# Fitting a minibinder to a strand edge and its neighbouring helix

An exposed strand offers backbone hydrogen bonds, but a binder that pairs with it must also accommodate the surrounding side chains. On this target, the 30S ribosomal protein S6--L-glutamate ligase from Nitrospirota (possibly a single domain of it), the site combined a largely hydrophobic strand, an adjacent helix and a scattering of charged groups.

Target sequence: MTKKVAVLVRDRQHEALRMAVGLTLADNSVSVFVMDTRLASDKNIEMSVETLGDMNAKIYSNNPENKFTQMATEEIAQALTEYDIVIPY

Starting minibinder, 93 residues: GKSEIETIIGAGVGAFIDNPSEIDKELDEAIVLIFAAGGFKVLSNNEFEYEGITVTLVSKEKIEETDDQTIYKDKFVDSNGNEYYQDVIFIKK

Backbone model:
């Protein structure tokens, strides 16, 4: 059964993106929320972001330094209630 | 290995649920979803395998229940004897 899943990216960025990619490849509807910190720019993170984009997963951030769709912290909190599962990293 | 298991289990999980009577089903589904997405082979609702190491869900303990939420603490043991704990929080809509 397909689930609507939110993955919160905080300080365990590599682990969070790996889970998000795995969820998307398993045919779930995935949104990624990059919370507060700037997302690192190493190869593994870049590959994960590219894969998520290719699979049409949505990526948001509350930090304007990140190049993703902006969503304020309060907006994110409200949006999370629309998901079946929230996985914080 | 142990680090892959800790990455998946240690994340914690939140779920929004309309009907508390479905918590047992939703808990089983969430655990299977996370392990499958983490690259584990799912052997059953309580048994998973990664690179020759088996991880078994050995207990699901309700540690908190309020009007707004229920929290379970899941215990896993791998085939090398390592123990892992995962919190799953069900929030009532």
């Amino acid at each position: 059964m397909t689930k609507k899943v939110a993955v919160l990216v905080r300080d365990r960025q590599h682990e969070a993106l790996r889970m998000a990619v795995g969820l998307t490849l398993a045919d779930n509807s995935v949104s990624v929320f990059v919370m507060d910190t700037r997302l690192a720019s190493d190869k593994n993170i870049e590959m994960s972001v590219e894969t998520l984009g290719d699979m049409n997963a949505k990526i948001y951030s509350n930090n304007p330094e990140n190049k993703f769709t902006q969503m304020a912290t309060e907006e994110i909190a409200q949006a999370l209630t629309e998901y079946d599962i929230v996985i914080p990293y | 290995g142990k680090s892959e298991i800790e990455t998946i289990i240690g994340a914690g999980v939140g779920a929004f649920i309309d009907n508390p009577s479905e918590i047992d089903k939703e808990l089983d589904e969430a655990i299977v979803l996370i392990f499958a997405a983490g690259g584990f082979k799912v052997l059953s609702n309580n048994e998973f395998e990664y690179e020759g190491i088996t991880v078994t869900l050995v207990s699901k303990e309700k540690i908190e229940e309020t009007d707004d939420q229920t929290i379970y603490k899941d215990k896993f043991v791998d085939s090398n004897g390592n123990e892992y704990y995962q919190d799953v929080i069900f929030i009532k809509k």

All structures and binding outcomes described here were predicted by computation, and none was measured. Each variant was built on, and compared with, the best design so far, called the template.

## 1. Isoleucine in place of Gly14

Gly14, in the binder's first strand, shared a backbone hydrogen bond with target Val86. Isoleucine here was predicted to strengthen binding greatly, and this variant became the template.

The backbone bond persisted, and binder Ala11 gained contact with target Pro88. The isoleucine side chain added no clear contact itself, so it probably helped by steadying the strand, a conformation that suits beta-branched residues much better than flexible glycine.

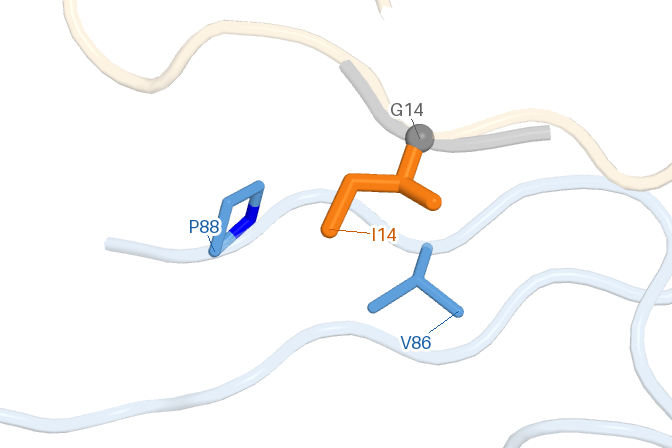
Isoleucine (orange) in place of Gly14 (gray), with target Val86 and Pro88 (blue). Each close-up shows one of several predicted models, with close polar atoms joined by dashes; the text follows the consensus of the predictions, so the two can differ.

## 2. Serine in place of Thr7

From the binder's first helix, Thr7 rested against target Glu15, hydrogen-bonded to Arg18 and made a backbone hydrogen bond with Tyr89. Predicted binding improved with serine, and the edit was kept.

Ser7 retained the Glu15 and Tyr89 contacts but lost the bond to Arg18, so the contacts did not explain the gain. Removing a beta-branched side chain may have eased the helix.

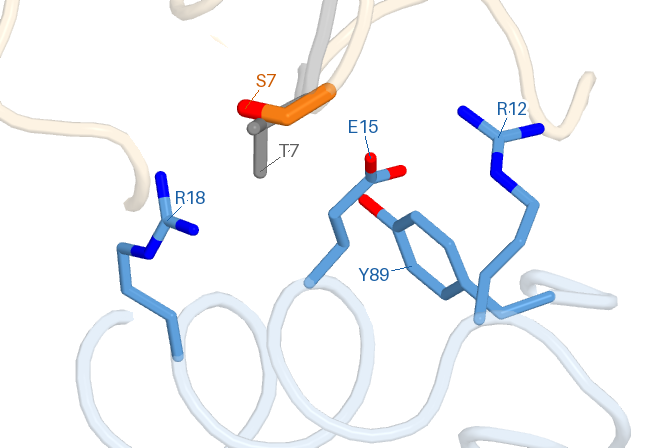
Serine in place of Thr7, with target Arg12, Glu15, Arg18 and Tyr89.

## 3. Proline in place of Ala11, arginine in place of Lys93

Both binder residues lay in loops, Ala11 against target Tyr89 and Lys93 just within reach of target Thr81. Together the edits were predicted to strengthen binding, and both entered the template.

Pro11 lay against target Pro88 and Tyr89, while Arg93 formed a salt bridge with Asp84 and a hydrogen bond to the Tyr83 backbone. Binder Ser7 also gained a hydrogen bond to target Glu15. A stiffer loop, the new polar contacts or both could have been responsible.

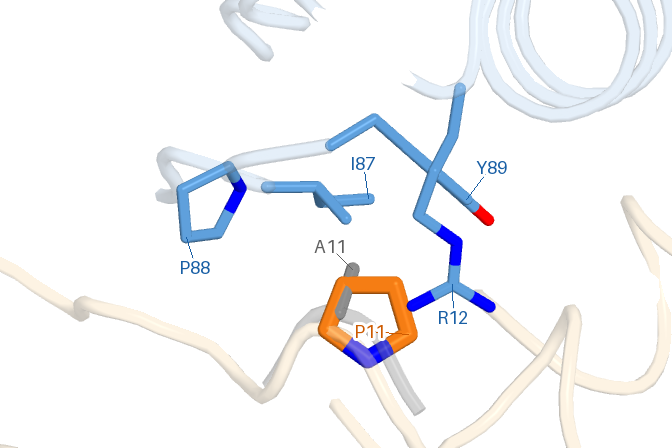
Proline in place of Ala11, with target Arg12, Ile87, Pro88 and Tyr89.

## 4. Serine in place of Gly12

The binder's loop residue Gly12 only grazed target Ile87 and Pro88. Serine left predicted binding essentially unchanged, and the template stood.

Ser12 brushed the same residues and Val86. Binder Pro11 gained contact with target Ile87 while Ser7 lost its hydrogen bond to target Glu15, perhaps an even trade.

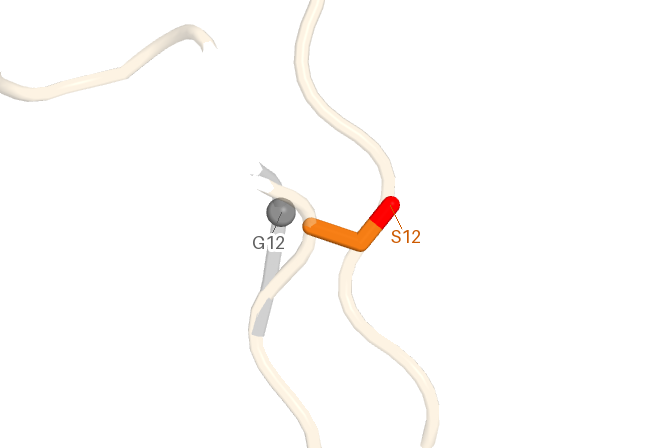
Serine in place of Gly12, with no target residue near enough to show.

## 5. Lysine in place of Ser7

Binder Ser7 touched and hydrogen-bonded to target Glu15, besides its backbone bond with Tyr89. With lysine, predicted binding was about the same, so serine stayed.

Lys7 kept the Glu15 packing and the backbone bond, but lost the Glu15 hydrogen bond and brought positive charge near target Arg18. A new salt bridge from binder Glu4 to Arg18 may have compensated.

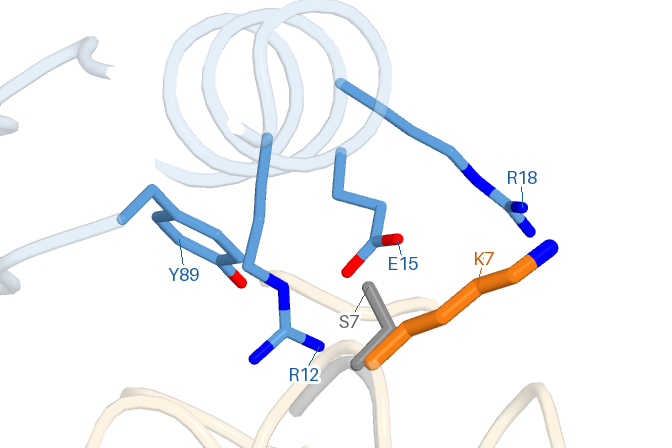
Lysine in place of Ser7, with target Arg12, Glu15, Arg18 and Tyr89.

## 6. Proline in place of Gly12, isoleucine in place of Leu33

Gly12 skimmed target Ile87 and Pro88, while Leu33, in the binder's second helix, leaned on target Lys3 and Leu23. The pair made little difference to predicted binding and was not kept.

Pro12 settled against target Pro88 and binder Pro11 reached Ile87, but Ile33 retained only the Lys3 contact. A gain in the loop might have masked a loss in the helix, though neither edit was tested alone.

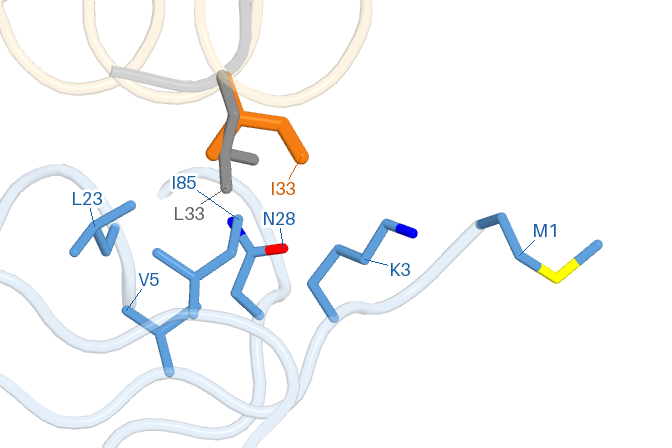
Isoleucine in place of Leu33, with target residues including Lys3, Val5, Leu23 and Ile85.

## 7. Leucine in place of Val13

In the binder's first strand, Val13 made glancing contact with target Ile85 and Val86. Predicted binding held steady with leucine, and valine remained.

Leu13 met target Ile87, and binder Ile34 met target Met19. The added hydrophobic contact may have been offset by leucine's weaker preference for strands.

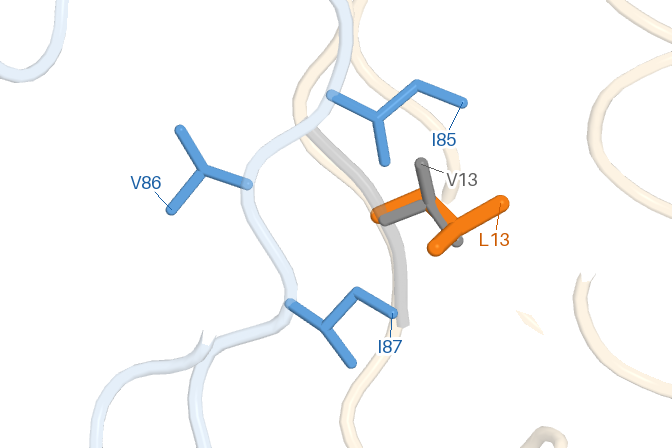
Leucine in place of Val13, with target Ile85, Val86 and Ile87.

## 8. Histidine in place of Ala30

Ala30, on the binder's second helix, scarcely reached target Ile85. Histidine was predicted neither to strengthen nor to weaken binding appreciably, and was set aside.

The ring engaged Ile85 just as lightly, although binder Ile34 gained contact with target Met19. This position seemed to have spare room but little for histidine to grip.

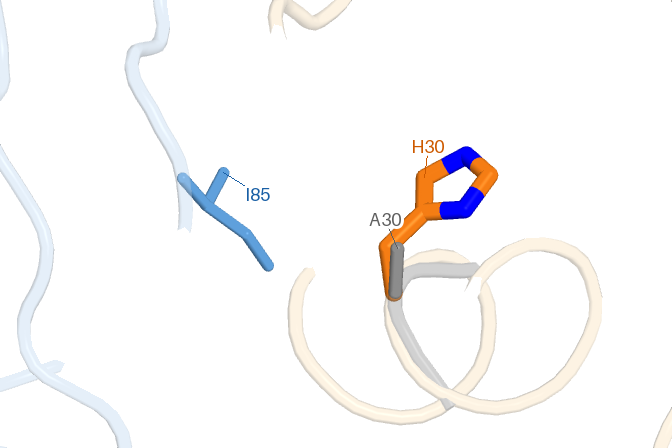
Histidine in place of Ala30, with target Ile85.

## 9. Leucine in place of Ala37

Further along that binder helix, Ala37 sat against Gly22 and Leu23 of the target helix. Leucine was predicted to weaken binding sharply, so alanine stayed.

Leu37 touched target Leu23 and Ala26 but no longer Gly22, and binder Leu33 lost its contact with Leu23. A glycine leaves only a shallow hollow on a helix, and leucine probably overfilled it, disturbing the packing nearby.

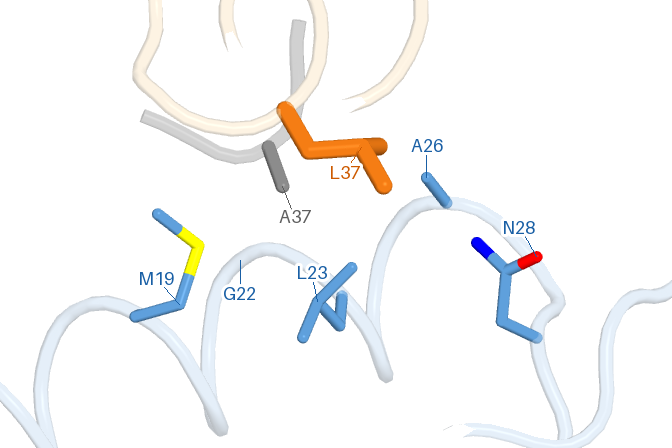
Leucine in place of Ala37, with target residues including Gly22, Leu23 and Ala26.

## 10. Histidine in place of Phe16

Phe16, in the binder's first strand, nestled among target Leu80, Thr81 and Val86, with a backbone hydrogen bond to Asp84. Predicted binding was little changed by histidine, and the template kept phenylalanine.

His16 held on to Thr81 and the backbone bond but lost Leu80 and Val86. It hydrogen-bonded to the target's Tyr83 backbone, which binder Arg93 ceased to do. A polar ring could apparently stand in for a hydrophobic one here.

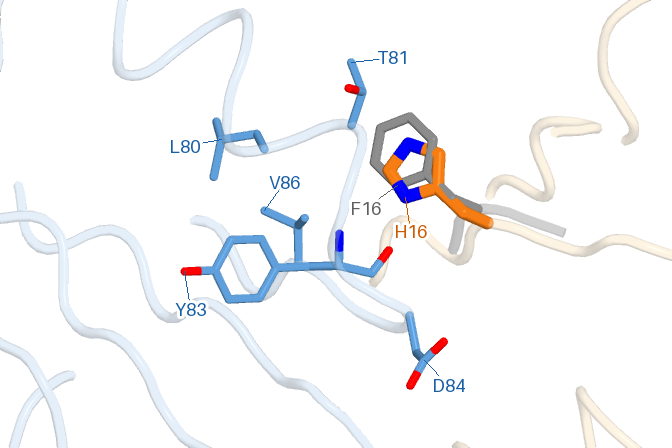
Histidine in place of Phe16, with target Leu80, Thr81, Tyr83, Asp84 and Val86.

## 11. Isoleucine in place of Pro11, tryptophan in place of Ala37

Binder Pro11 contacted target Pro88 and Tyr89, and Ala37 faced target Gly22 and Leu23. Predicted binding was greatly reduced, and both edits were dropped.

Ile11 kept only Tyr89, while Trp37 lay across target Leu23, Ala26 and Asn28. Binder Ile34 gained target Ile87, but binder Ser7 lost its bond with Tyr89, Phe16 its contact with Val86, and Leu33 its contact with Lys3. Such scattered losses suggested that the bulky ring had shifted the binder, though removing proline may also have contributed.

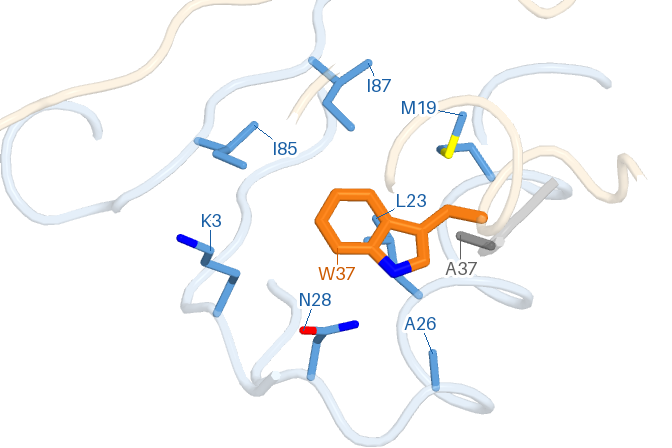
Tryptophan in place of Ala37, with target residues including Leu23, Ala26 and Asn28.

## 12. Serine in place of Gly1, isoleucine in place of Ala37

The binder's terminal Gly1 had no lasting contact with the target, whereas Ala37 abutted target Gly22 and Leu23. This variant was predicted to weaken binding severely and was discarded.

Ser1 remained unengaged, and Ile37 touched target Met19, Gly22 and Leu23. Binder Leu33 lost target Lys3, and binder Ser7 and Arg93 lost their hydrogen bonds to Glu15 and Tyr83. Crowding at position 37 was the likelier cause, given the result with leucine alone, but this pair did not isolate it.

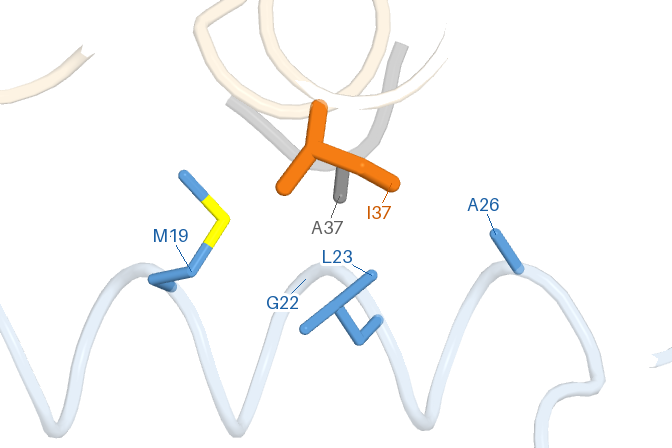
Isoleucine in place of Ala37, with target Met19, Gly22, Leu23 and Ala26.

## 13. Glycine in place of Ala37

This edit removed the binder methyl group that lay against target Gly22 and Leu23. Predicted binding stayed roughly level, and alanine was retained.

Gly37 only brushed target Arg18, Met19, Gly22 and Leu23. Binder Leu33 gained target Val5, while Ser7 lost its hydrogen bond to target Glu15. A small gap here seemed much easier to tolerate than extra bulk.

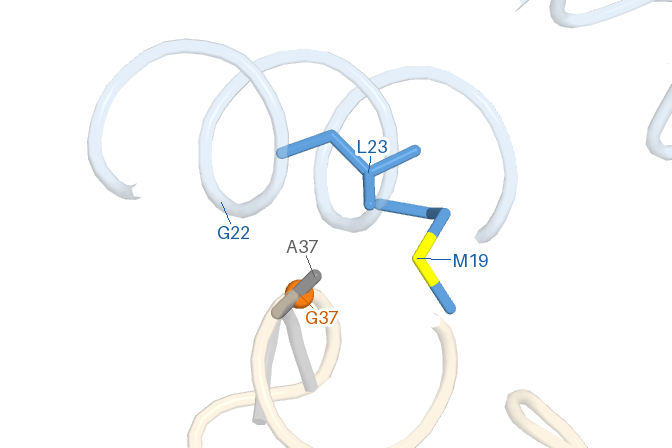
Glycine in place of Ala37, with target Met19, Gly22 and Leu23.

## 14. Aspartate in place of Asn19

Asn19 occupied a binder loop without any persistent target contact. Aspartate had no appreciable effect on predicted binding and was not adopted.

Asp19 was equally detached, so its charge presumably found nothing on the target to attract or repel at close range.

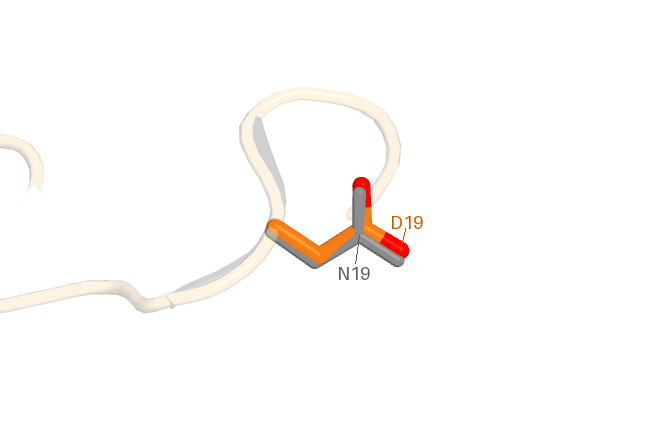
Aspartate in place of Asn19, with no target residue close enough to appear.

## 15. Arginine in place of Glu29

Glu29, on the binder's second helix, touched target Met1 and formed a salt bridge with Lys3. Reversing its charge reduced predicted binding, so glutamate stayed.

Arg29 lost both interactions and placed a positive charge near Lys3, and binder Ser7 lost its hydrogen bond to target Glu15. Exchanging attraction for repulsion was the likely cost.

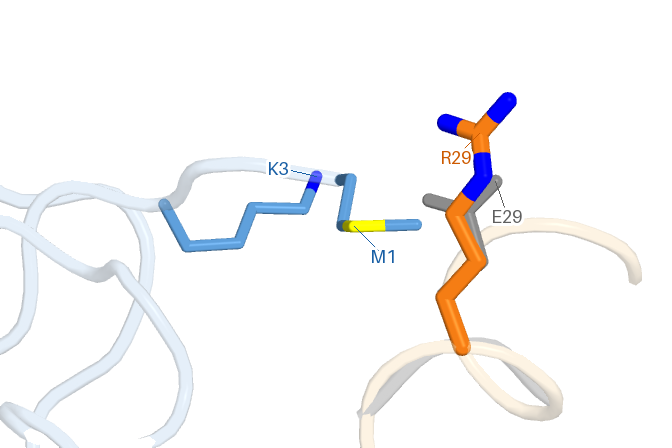
Arginine in place of Glu29, with target Met1 and Lys3.

## 16. Leucine in place of Ala15

Ala15, in the binder's first strand, lightly touched target Asp84 and Ile85. Predicted binding was effectively unchanged with leucine, which was not carried forward.

Leu15 rested against Ile85, and binder Ile14 gained packing against target Val86. The contacts did not explain why this brought no benefit.

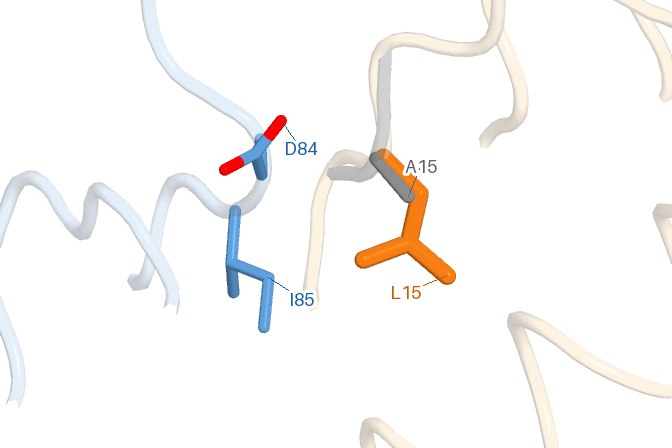
Leucine in place of Ala15, with target Asp84 and Ile85.

## The final design and what the predictions favored

The best design was variant 3, which carried Ser7, Pro11, Ile14 and Arg93. Its interface was modelled with confidence, and its predicted binding was greatly improved over the start.

Final sequence: GKSEIESIIGPGVIAFIDNPSEIDKELDEAIVLIFAAGGFKVLSNNEFEYEGITVTLVSKEKIEETDDQTIYKDKFVDSNGNEYYQDVIFIKR

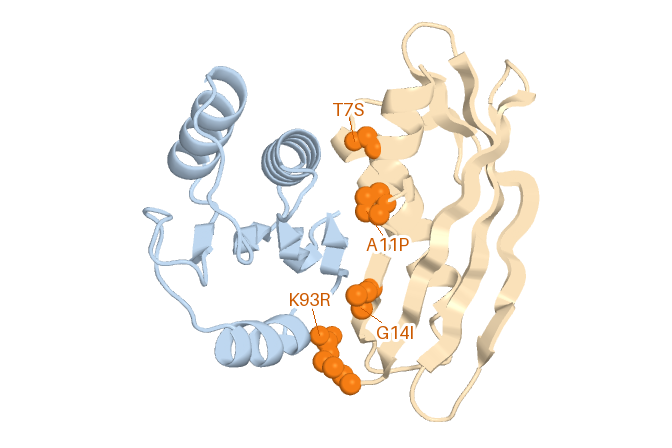
The final complex, with the target pale blue, the binder pale orange and the side chains that differ from the start as orange spheres.

The predictions favored a binder strand paired through positions 14 and 16 with target Val86 and Asp84. Strand-forming isoleucine served much better than glycine at 14, and either phenylalanine or histidine suited 16. Serine was preferred to threonine at binder position 7, with lysine comparable to serine. Binder Pro11, against target Pro88 and Tyr89, and Arg93, beside target Asp84, were favored as a pair.

On the binder's second helix, the favored arrangement had glutamates at 26 and 29 facing target Lys3, leucine at 33 against target Leu23, and alanine or glycine at 37 opposite target Gly22. Larger side chains at binder positions 12, 13, 15 and 30 offered no predicted advantage. The changes to avoid, by these predictions, were a positive charge at 29 and, above all, bulk at 37.